A minibinder for a Chitinophagaceae response regulatory domain

The binder covers one face of a target helix, the loops nearby and the start of another helix, a surface where hydrophobic side chains lie among acidic ones. The target is a response regulatory domain-containing protein from Chitinophagaceae, and the 73-residue binder meets it with two helices. All structures and binding outcomes here are computed, and none is measured.

Target sequence: MHAMKKRVLIFDDDADILHVCTIVLETSGFEVATQNNCHDIVKKVADCRPDVILLDNKIPPTGGIVASQELKASIDYRGLPIVFFSANQDIARLAGEAGADFYIEKPFDLDHLVMMLRRACAGY

Starting binder: MTEEELLERLLRGIEEARQRHRSAFLVRKAELRAAGASEEDIRAAERYWKRKFMEEAIQLVREYLAAVRRLRQ

Predicted structure:
């Protein structure tokens, strides 16, 4: 019996980043869903049922910190891994403020993105 | 050319670009270390080459998507 593919839900309003990440992650064995805003994020996560979230710091309308905090406040999703990504060099502090489990600084290496999402899905 | 062949070409192109930009960074890192540059200067060079790689990867994906669209017409 083979394990099902892990599903990544990506929140980023940069369509180019979404396209690159989707292609690379799908060819690396992930199922990928994307959102270009974080409006009603709990509903979007409930509909998608992802295994991991990749969340941009500047995702409209609220930004990634507020969006992450909203998910972590939910009893249903506080355990769902969140990988936070941002161009801000103080990303470790911002990820801590967001309650995110992992972070990736932009710009990033695509191999590093794949590795980090695999770690997040394994609970590492 | 089929869509599968276009995808394989894209993935090969992205990997080749990644290797070129990584190699360029490693050359620059060695130069900076020989000149006594700080770790901050080395990290800035790393960010520069990662950005250049991402810019090229985005362009390759744009070209791929355009080619797929033309094939489907």
């Amino acid at each position: 019996m083979h394990a099902m593919k892990k599903r990544v839900l990506i929140f980023d309003d940069d369509a180019d980043i979404l396209h690159v990440c989707t292609i690379v992650l799908e060819t690396s064995g992930f199922e990928v869903a994307t959102q270009n805003n974080c409006h009603d994020i709990v509903k979007k996560v409930a509909d998608c049922r992802p295994d991991v979230i990749l969340l941009d710091n500047k995702i409209p309308p609220t930004g990634g910190i507020v969006a992450s905090q909203e998910l972590k406040a939910s009893i249903d999703y506080r355990g769902l891994p969140i990988v936070f990504f941002s161009a801000n060099q103080d990303i470790a502090r911002l990820a801590g403020e967001a309650g995110a489990d992992f972070y990736i600084e932009k710009p990033f290496d695509l191999d590093h993105l794949v590795m980090m999402l695999r770690r997040a899905c394994a609970g590492y | 050319m089929t869509e599968e062949e276009l995808l394989e070409r894209l993935l090969r192109g992205i990997e080749e670009a990644r290797q070129r930009h990584r190699s360029a960074f490693l050359v620059r890192k060695a130069e900076l270390r020989a000149a006594g540059a700080s770790e901050e200067d080395i990290r800035a060079a790393e960010r520069y080459w990662k950005r250049k790689f991402m810019e090229e990867a985005i362009q390759l994906v744009r070209e791929y998507l355009a080619a797929v669209r033309r094939l489907r017409q």

Each variant is made from the best design so far, called the parent, and compared with it. Every change is in the binder.

1. Would Ile58→Trp, at a second-helix position resting against target Asp16, help or hurt the interaction? It is predicted to hurt badly, and the parent stays. The variant has no reliable placement on the target, perhaps because the large indole lacks room against the target helix.

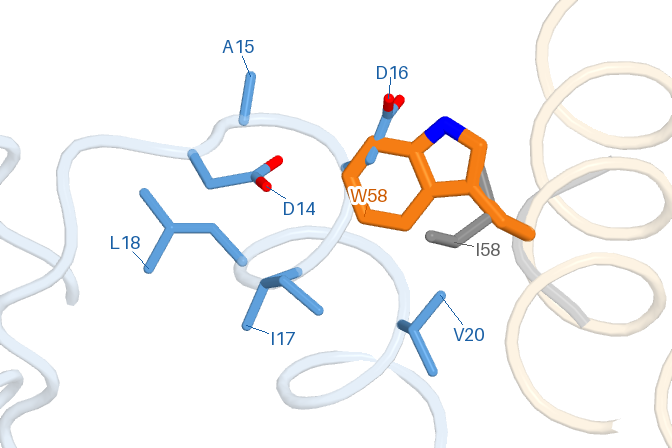
Ile58→Trp is laid onto the parent's pose near target Asp16, Ile17 and Val20, with the old side chain gray, the new one orange and target residues blue. In every panel, a dashed line is a polar contact in that particular model; only those that persist from model to model count as bonds in the text.

2. Should Arg47→Glu/Arg51→Tyr/Arg62→Glu bind worse than the parent, whose arginines respectively touch target Gln89, touch Pro107 and form a salt bridge with Asp16? Yes, far worse in the prediction. No clear complex emerges. Putting an acid opposite Asp16 is a plausible cause, though the other changes may contribute.

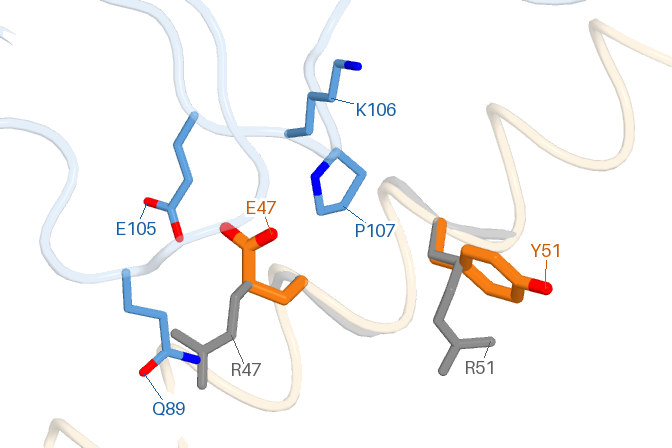
Arg47→Glu/Arg51→Tyr is laid onto the parent's pose near target Gln89, Glu105 and Pro107.

3. What happens to binding with Ala57→Glu, where the second-helix alanine just grazes target Val20? Predicted binding is severely impaired. The binder's position becomes uncertain, probably because a longer, charged side chain is costly to bury against a hydrophobic surface.

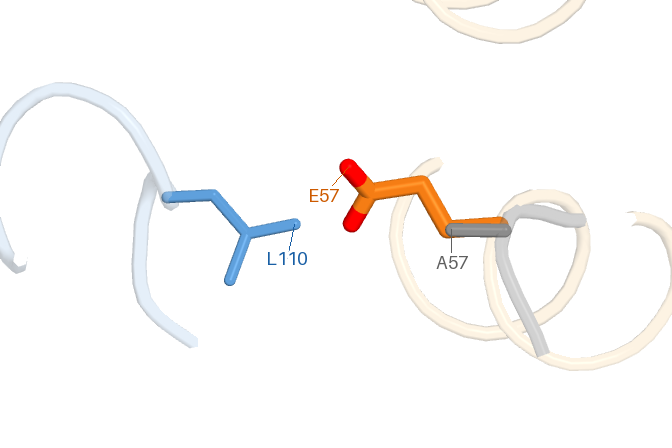
Ala57→Glu is shown with target Leu110.

4. Would Ile58→Arg, replacing the side chain that lies against target Asp16, help or hurt? It hurts predicted binding greatly. Although arginine could in principle pair with aspartate, no dependable complex forms, suggesting that compact packing matters more here than an opposite charge.

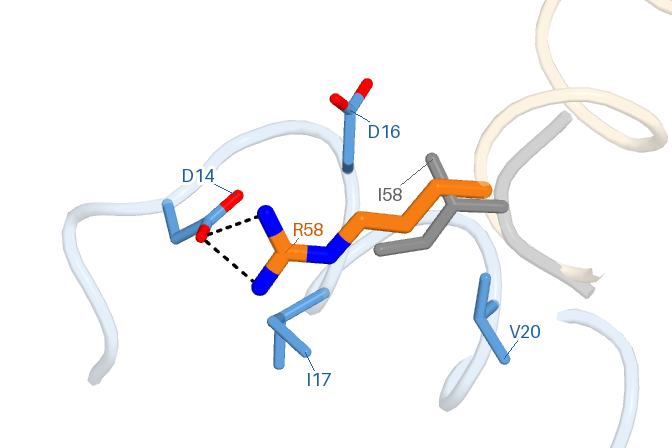
Ile58→Arg is shown with target Asp14, Asp16, Ile17 and Val20.

5. Should Leu65→Ile, late in the second helix and against target His19, weaken binding? Yes, it is expected to bind far worse, with no settled placement. The two side chains are the same size, so branching closer to the backbone may spoil the fit or suit the helix less well.

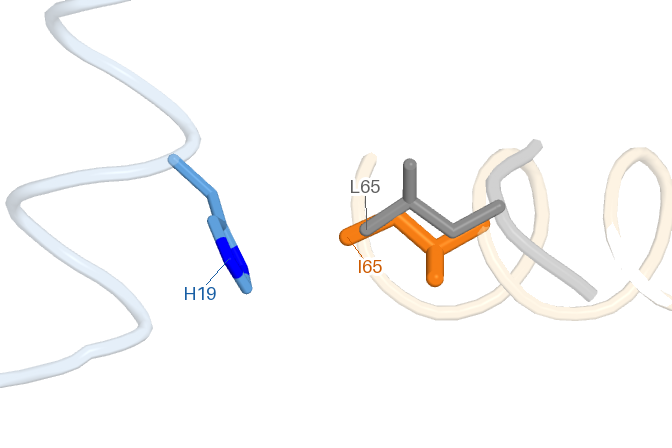
Leu65→Ile is shown with target His19.

6. How does Leu11→Glu/Arg51→Phe/Met54→Phe fare, when Leu11 meets target Thr27, Arg51 meets Pro107, and Met54 sits among Ile17, Phe108 and Leu110? Computed binding is greatly impaired. There is no trustworthy complex to inspect, so the effects of the new charge and the two rigid rings cannot be separated.

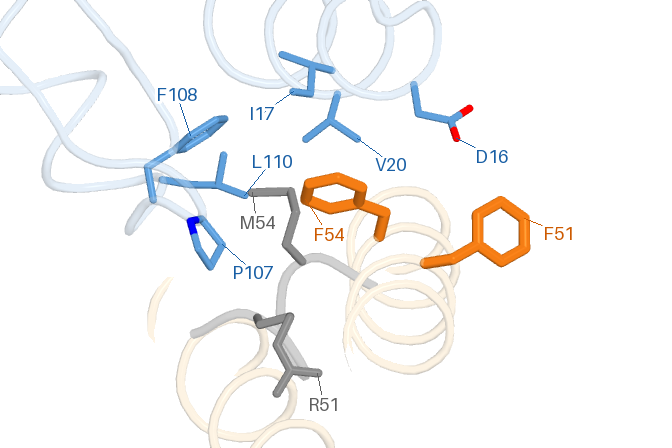
Met54→Phe/Arg51→Phe is shown with target Ile17, Pro107, Phe108 and Leu110.

7. Would Leu11→Ala/Arg18→Glu/Phe53→Leu help or hurt, given that these residues respectively touch target Thr27, form a salt bridge with Asp111 and lean on Leu110? It is predicted to hurt. Ala11 and Leu53 keep their partners. Glu18 hydrogen-bonds to the backbone of target Leu110 and Asp111, but sits near the negative charges of Asp109 and Asp111. Elsewhere, binder Arg22 gains a salt bridge to Asp109 and binder Leu7 and Ile14 gain packing, while Met54 loses target Leu110 and Tyr64 loses target Ile23. Repulsion may outweigh the gains, though no change is isolated.

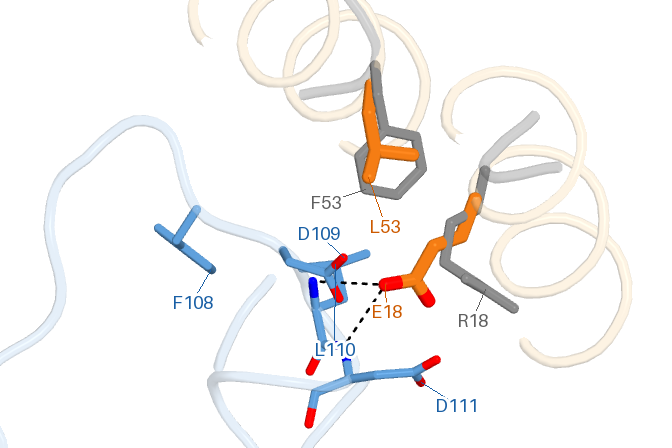
Arg18→Glu/Phe53→Leu is shown with target Asp109, Leu110 and Asp111.

8. Should Arg47→Lys/Ile58→Tyr/Tyr64→Met, at positions touching target Gln89, Asp16 and Ile23 respectively, bind worse than the parent? Yes, the prediction is far worse and gives no convincing arrangement. Tyr58 is a suspect, since other large replacements there do similar harm alone.

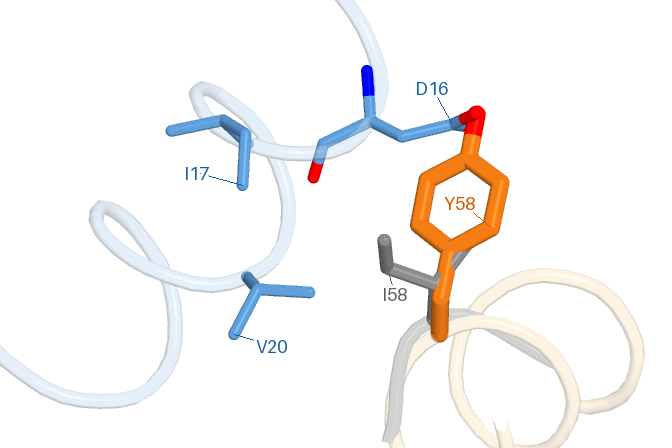
Ile58→Tyr is laid onto the parent's pose near target Asp16, Ile17 and Val20.

9. What follows from Leu10→Gln/Val61→Ile/Leu65→Val, when Leu10 touches target Ile23, Val61 sits among His19, Val20 and Ile23, and Leu65 touches His19? Modelled binding falls sharply, leaving the complex unresolved. Valine at 65 branches near the backbone as isoleucine does, but polarity at 10 or crowding at 61 could also matter.

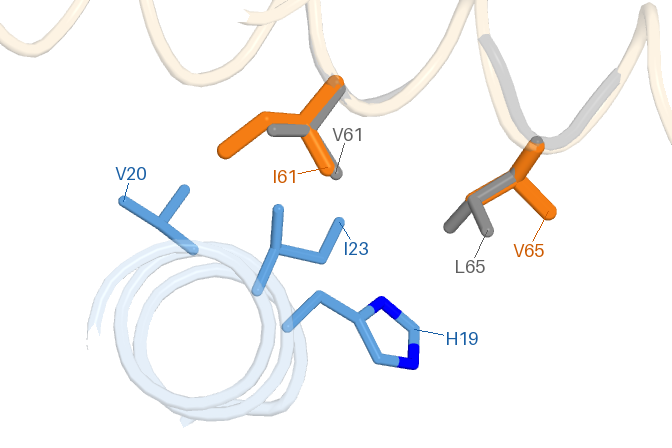
Val61→Ile/Leu65→Val is laid onto the parent's pose near target His19, Val20 and Ile23.

10. Would Ala57→Phe/Ile58→Arg/Leu65→Trp help or hurt, where the parent brushes target Val20 and rests on Asp16 and His19? It is expected to hurt greatly. The binder finds no definite position. Arg58 already does such damage alone, so little can be learned about the two aromatic residues.

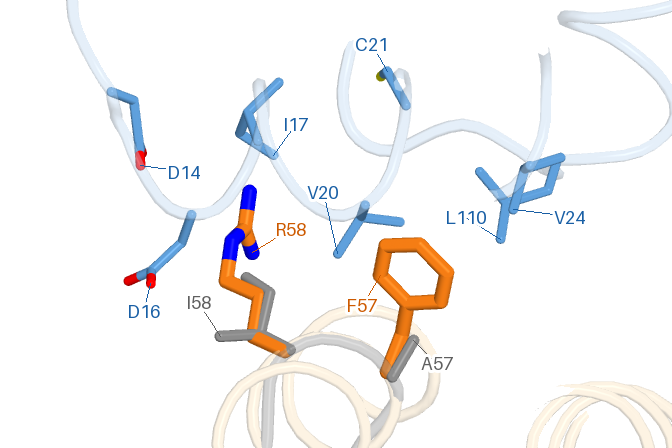
Ile58→Arg/Ala57→Phe is laid onto the parent's pose near target Asp16, Val20, Val24 and Leu110.

11. How does binding respond to Ala37→Ser, in a binder loop with no lasting target contact? Predicted binding is impaired. Serine makes no lasting contact either, so the contacts do not explain the result.

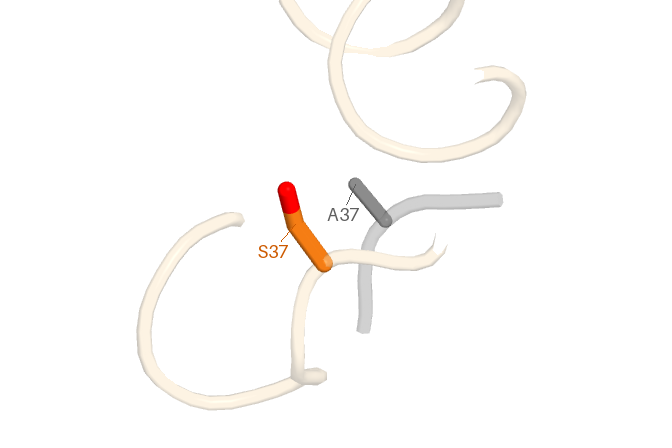
Ala37→Ser is shown with no target residue close enough to draw.

12. Should Leu7→Ile, in the first helix against target Thr27, bind worse than the parent? Yes, it is predicted to be worse. Isoleucine still touches Thr27, so the contacts offer no explanation, though its lower preference for helices might play a part.

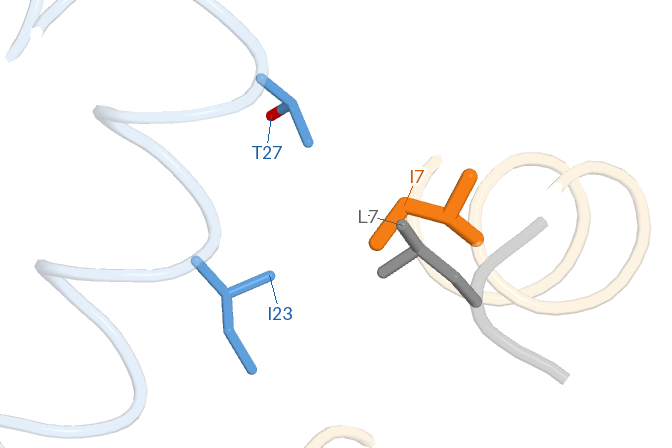
Leu7→Ile is shown with target Ile23 and Thr27.

13. Would Tyr64→Glu, replacing a second-helix ring that lies on target Ile23, help or hurt? It hurts computed binding severely. No reliable complex appears, plausibly because a charged side chain is a poor cover for hydrophobic Ile23.

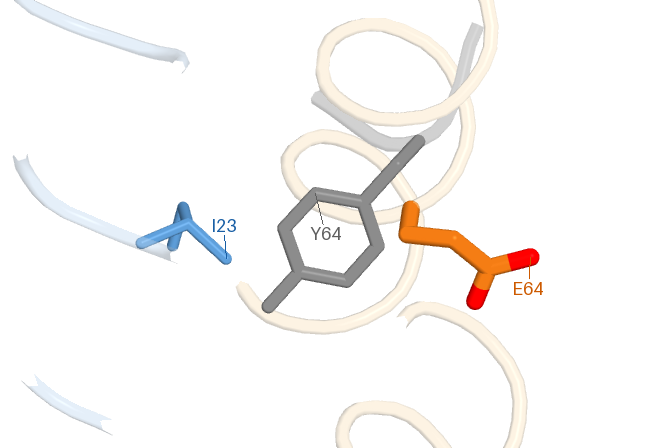
Tyr64→Glu is shown with target Ile23.

14. What is the effect of Arg18→Tyr, where the first-helix arginine lies against target Asp111 and forms a salt bridge with it? Predicted binding is greatly impaired, and the placement is uncertain. Losing the bridge is unlikely to be the whole reason, since the variant carrying Glu18 suffers less. The bulky ring may also fit poorly.

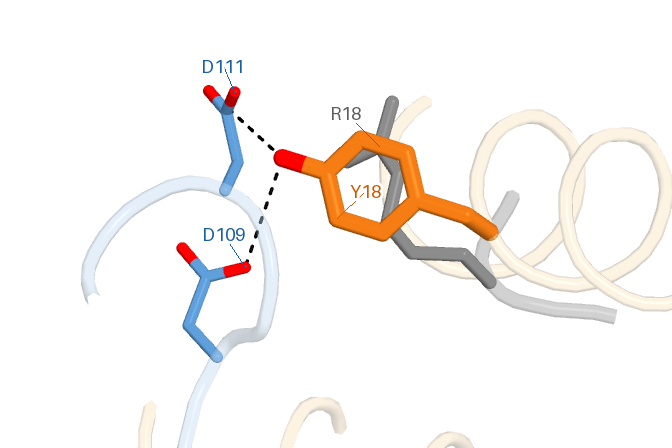
Arg18→Tyr is shown with target Asp109 and Asp111.

15. Should Leu7→Phe/Met54→Lys/Ala57→Val weaken binding, when Leu7 touches target Thr27, Met54 nestles among Ile17, Phe108 and Leu110, and Ala57 skims Val20? Yes, it is modelled as far worse, with no clear binding arrangement. Burying lysine among hydrophobic residues is a likely cost, though it is not tested alone.

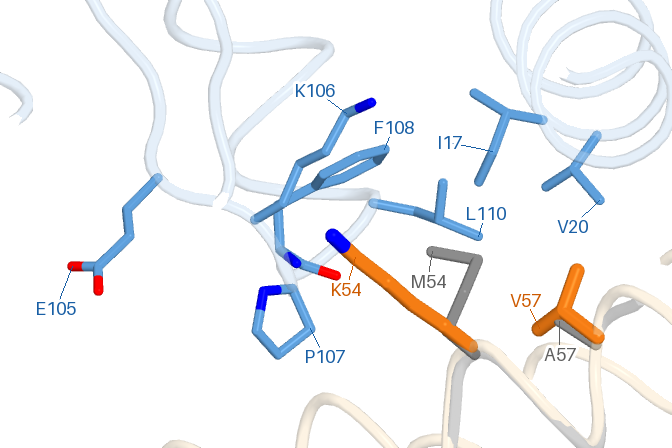
Met54→Lys/Ala57→Val is laid onto the parent's pose near target Ile17, Val20, Phe108 and Leu110.

16. Would Leu7→Tyr/Leu10→Lys/Tyr64→Phe help or hurt, with the first position on target Thr27 and the others on Ile23? The prediction is that it hurts badly. With no dependable complex, a charge beside Ile23 and extra bulk beside Thr27 remain only candidate causes.

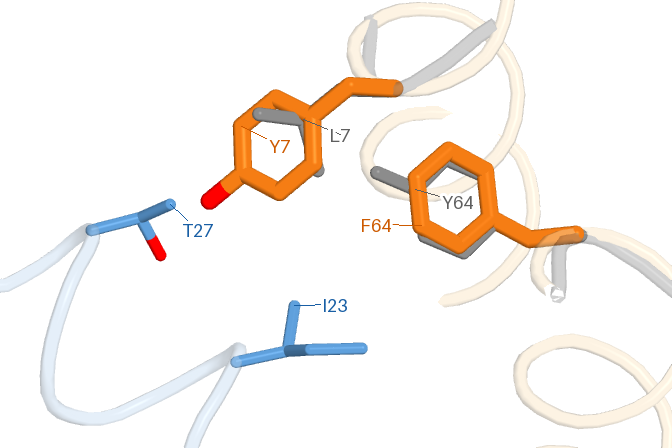
Leu7→Tyr/Tyr64→Phe is laid onto the parent's pose near target Ile23 and Thr27.

17. How does Leu11→His/Arg18→His/Met54→Trp fare, replacing the partners of target Thr27, of Asp111, and of the Ile17, Phe108 and Leu110 cluster? Predicted binding is about unchanged, and the starting design remains the parent. His11 keeps Thr27, while His18 touches Asp111 and trades the salt bridge for a hydrogen bond to target Asp109. Trp54 keeps the cluster, reaches target Val20 and hydrogen-bonds to the Phe108 backbone. Binder Arg51 and Tyr64 lose their contacts with Pro107 and Ile23, so gains and losses may cancel.

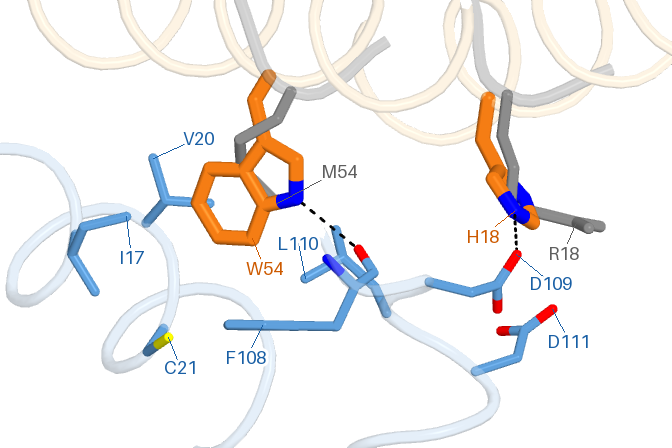
Met54→Trp/Arg18→His is shown with target Ile17, Val20, Phe108, Asp109 and Asp111.

18. Should Phe53→Tyr, at a second-helix position leaning on target Leu110, bind worse than the parent? No, it is predicted to bind far better, and it becomes the parent. Tyrosine keeps the Leu110 contact, also touches target Asp109, and hydrogen-bonds to the Leu110 backbone. The added hydroxyl probably anchors the ring without sacrificing its hydrophobic packing.

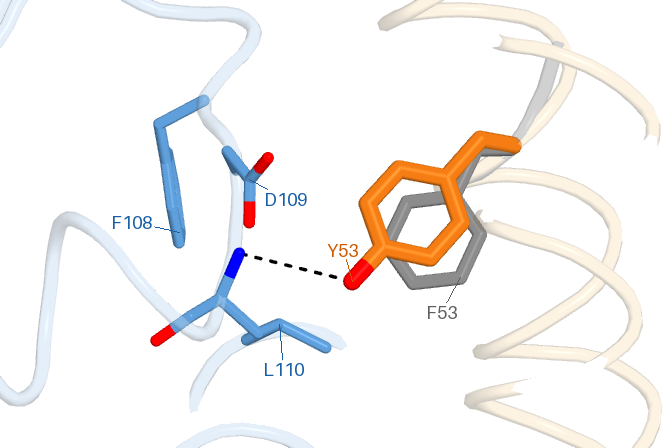
Phe53→Tyr is shown with target Phe108, Asp109 and Leu110.

19. Would Lys50→Leu/Arg51→Gly/Arg69→Ala help or hurt this parent, in which Lys50 touches target Pro107 and Phe108, Arg51 touches Pro107, and Arg69 has no consistent contact? It is predicted to help, and all three changes are kept. Leu50 lies against target Pro107 and Asp109, Gly51 only grazes Pro107, and Ala69 still lacks a partner. Leucine may suit the nonpolar proline ring better than lysine does, but the credit belongs to the set.

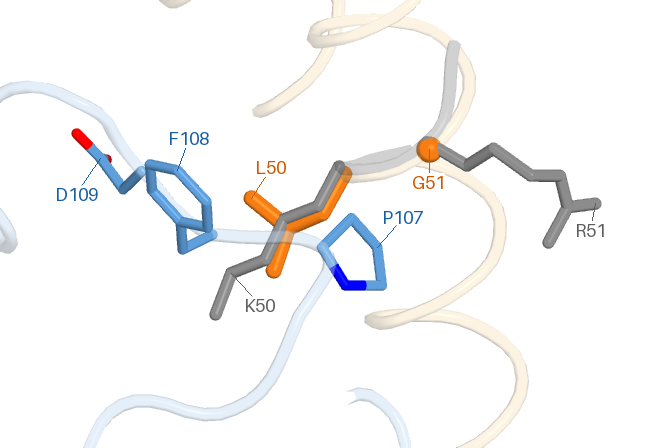
Lys50→Leu/Arg51→Gly is shown with target Pro107, Phe108 and Asp109.

The best design carries Lys50→Leu/Arg51→Gly/Phe53→Tyr/Arg69→Ala. It is predicted to bind far better than the starting design, and its interface is modelled with confidence.

Final binder: MTEEELLERLLRGIEEARQRHRSAFLVRKAELRAAGASEEDIRAAERYWLGKYMEEAIQLVREYLAAVARLRQ

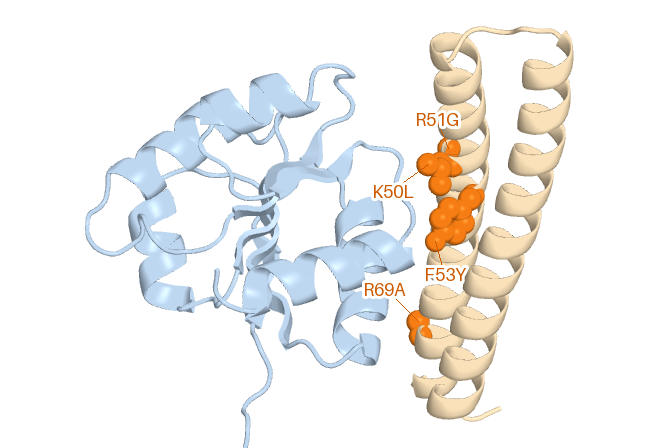
The final complex shows the target in pale blue and the binder in pale orange, with side chains that differ from the start as orange spheres.

Along the target helix from Asp16 to Thr27, the predictions favor a closely fitted, largely hydrophobic binder face: Leu7, Leu10, Leu11, Ile58, Val61, Tyr64 and Leu65, with a small alanine at 57. Against target Pro107 to Leu110, they favor Tyr53 most clearly, a ring that both packs and hydrogen-bonds to the backbone. Beside it they favor a hydrophobic residue at 54, either methionine or, in one combination, tryptophan. Leu50 is favored in company with Gly51 and Ala69. Binder Arg18, Arg47 and Arg62 complement the acidic rim, pairing respectively with target Asp109 and Asp111, with Glu105, and with Asp16.

The predictions disfavor large side chains at binder position 58, glutamate at 57 or 64, tyrosine at 18, serine at 37, and even isoleucine for leucine at 7 or 65. Combined changes suggest, less firmly, avoiding charges at 10 and 54 and acids opposite the target's aspartates.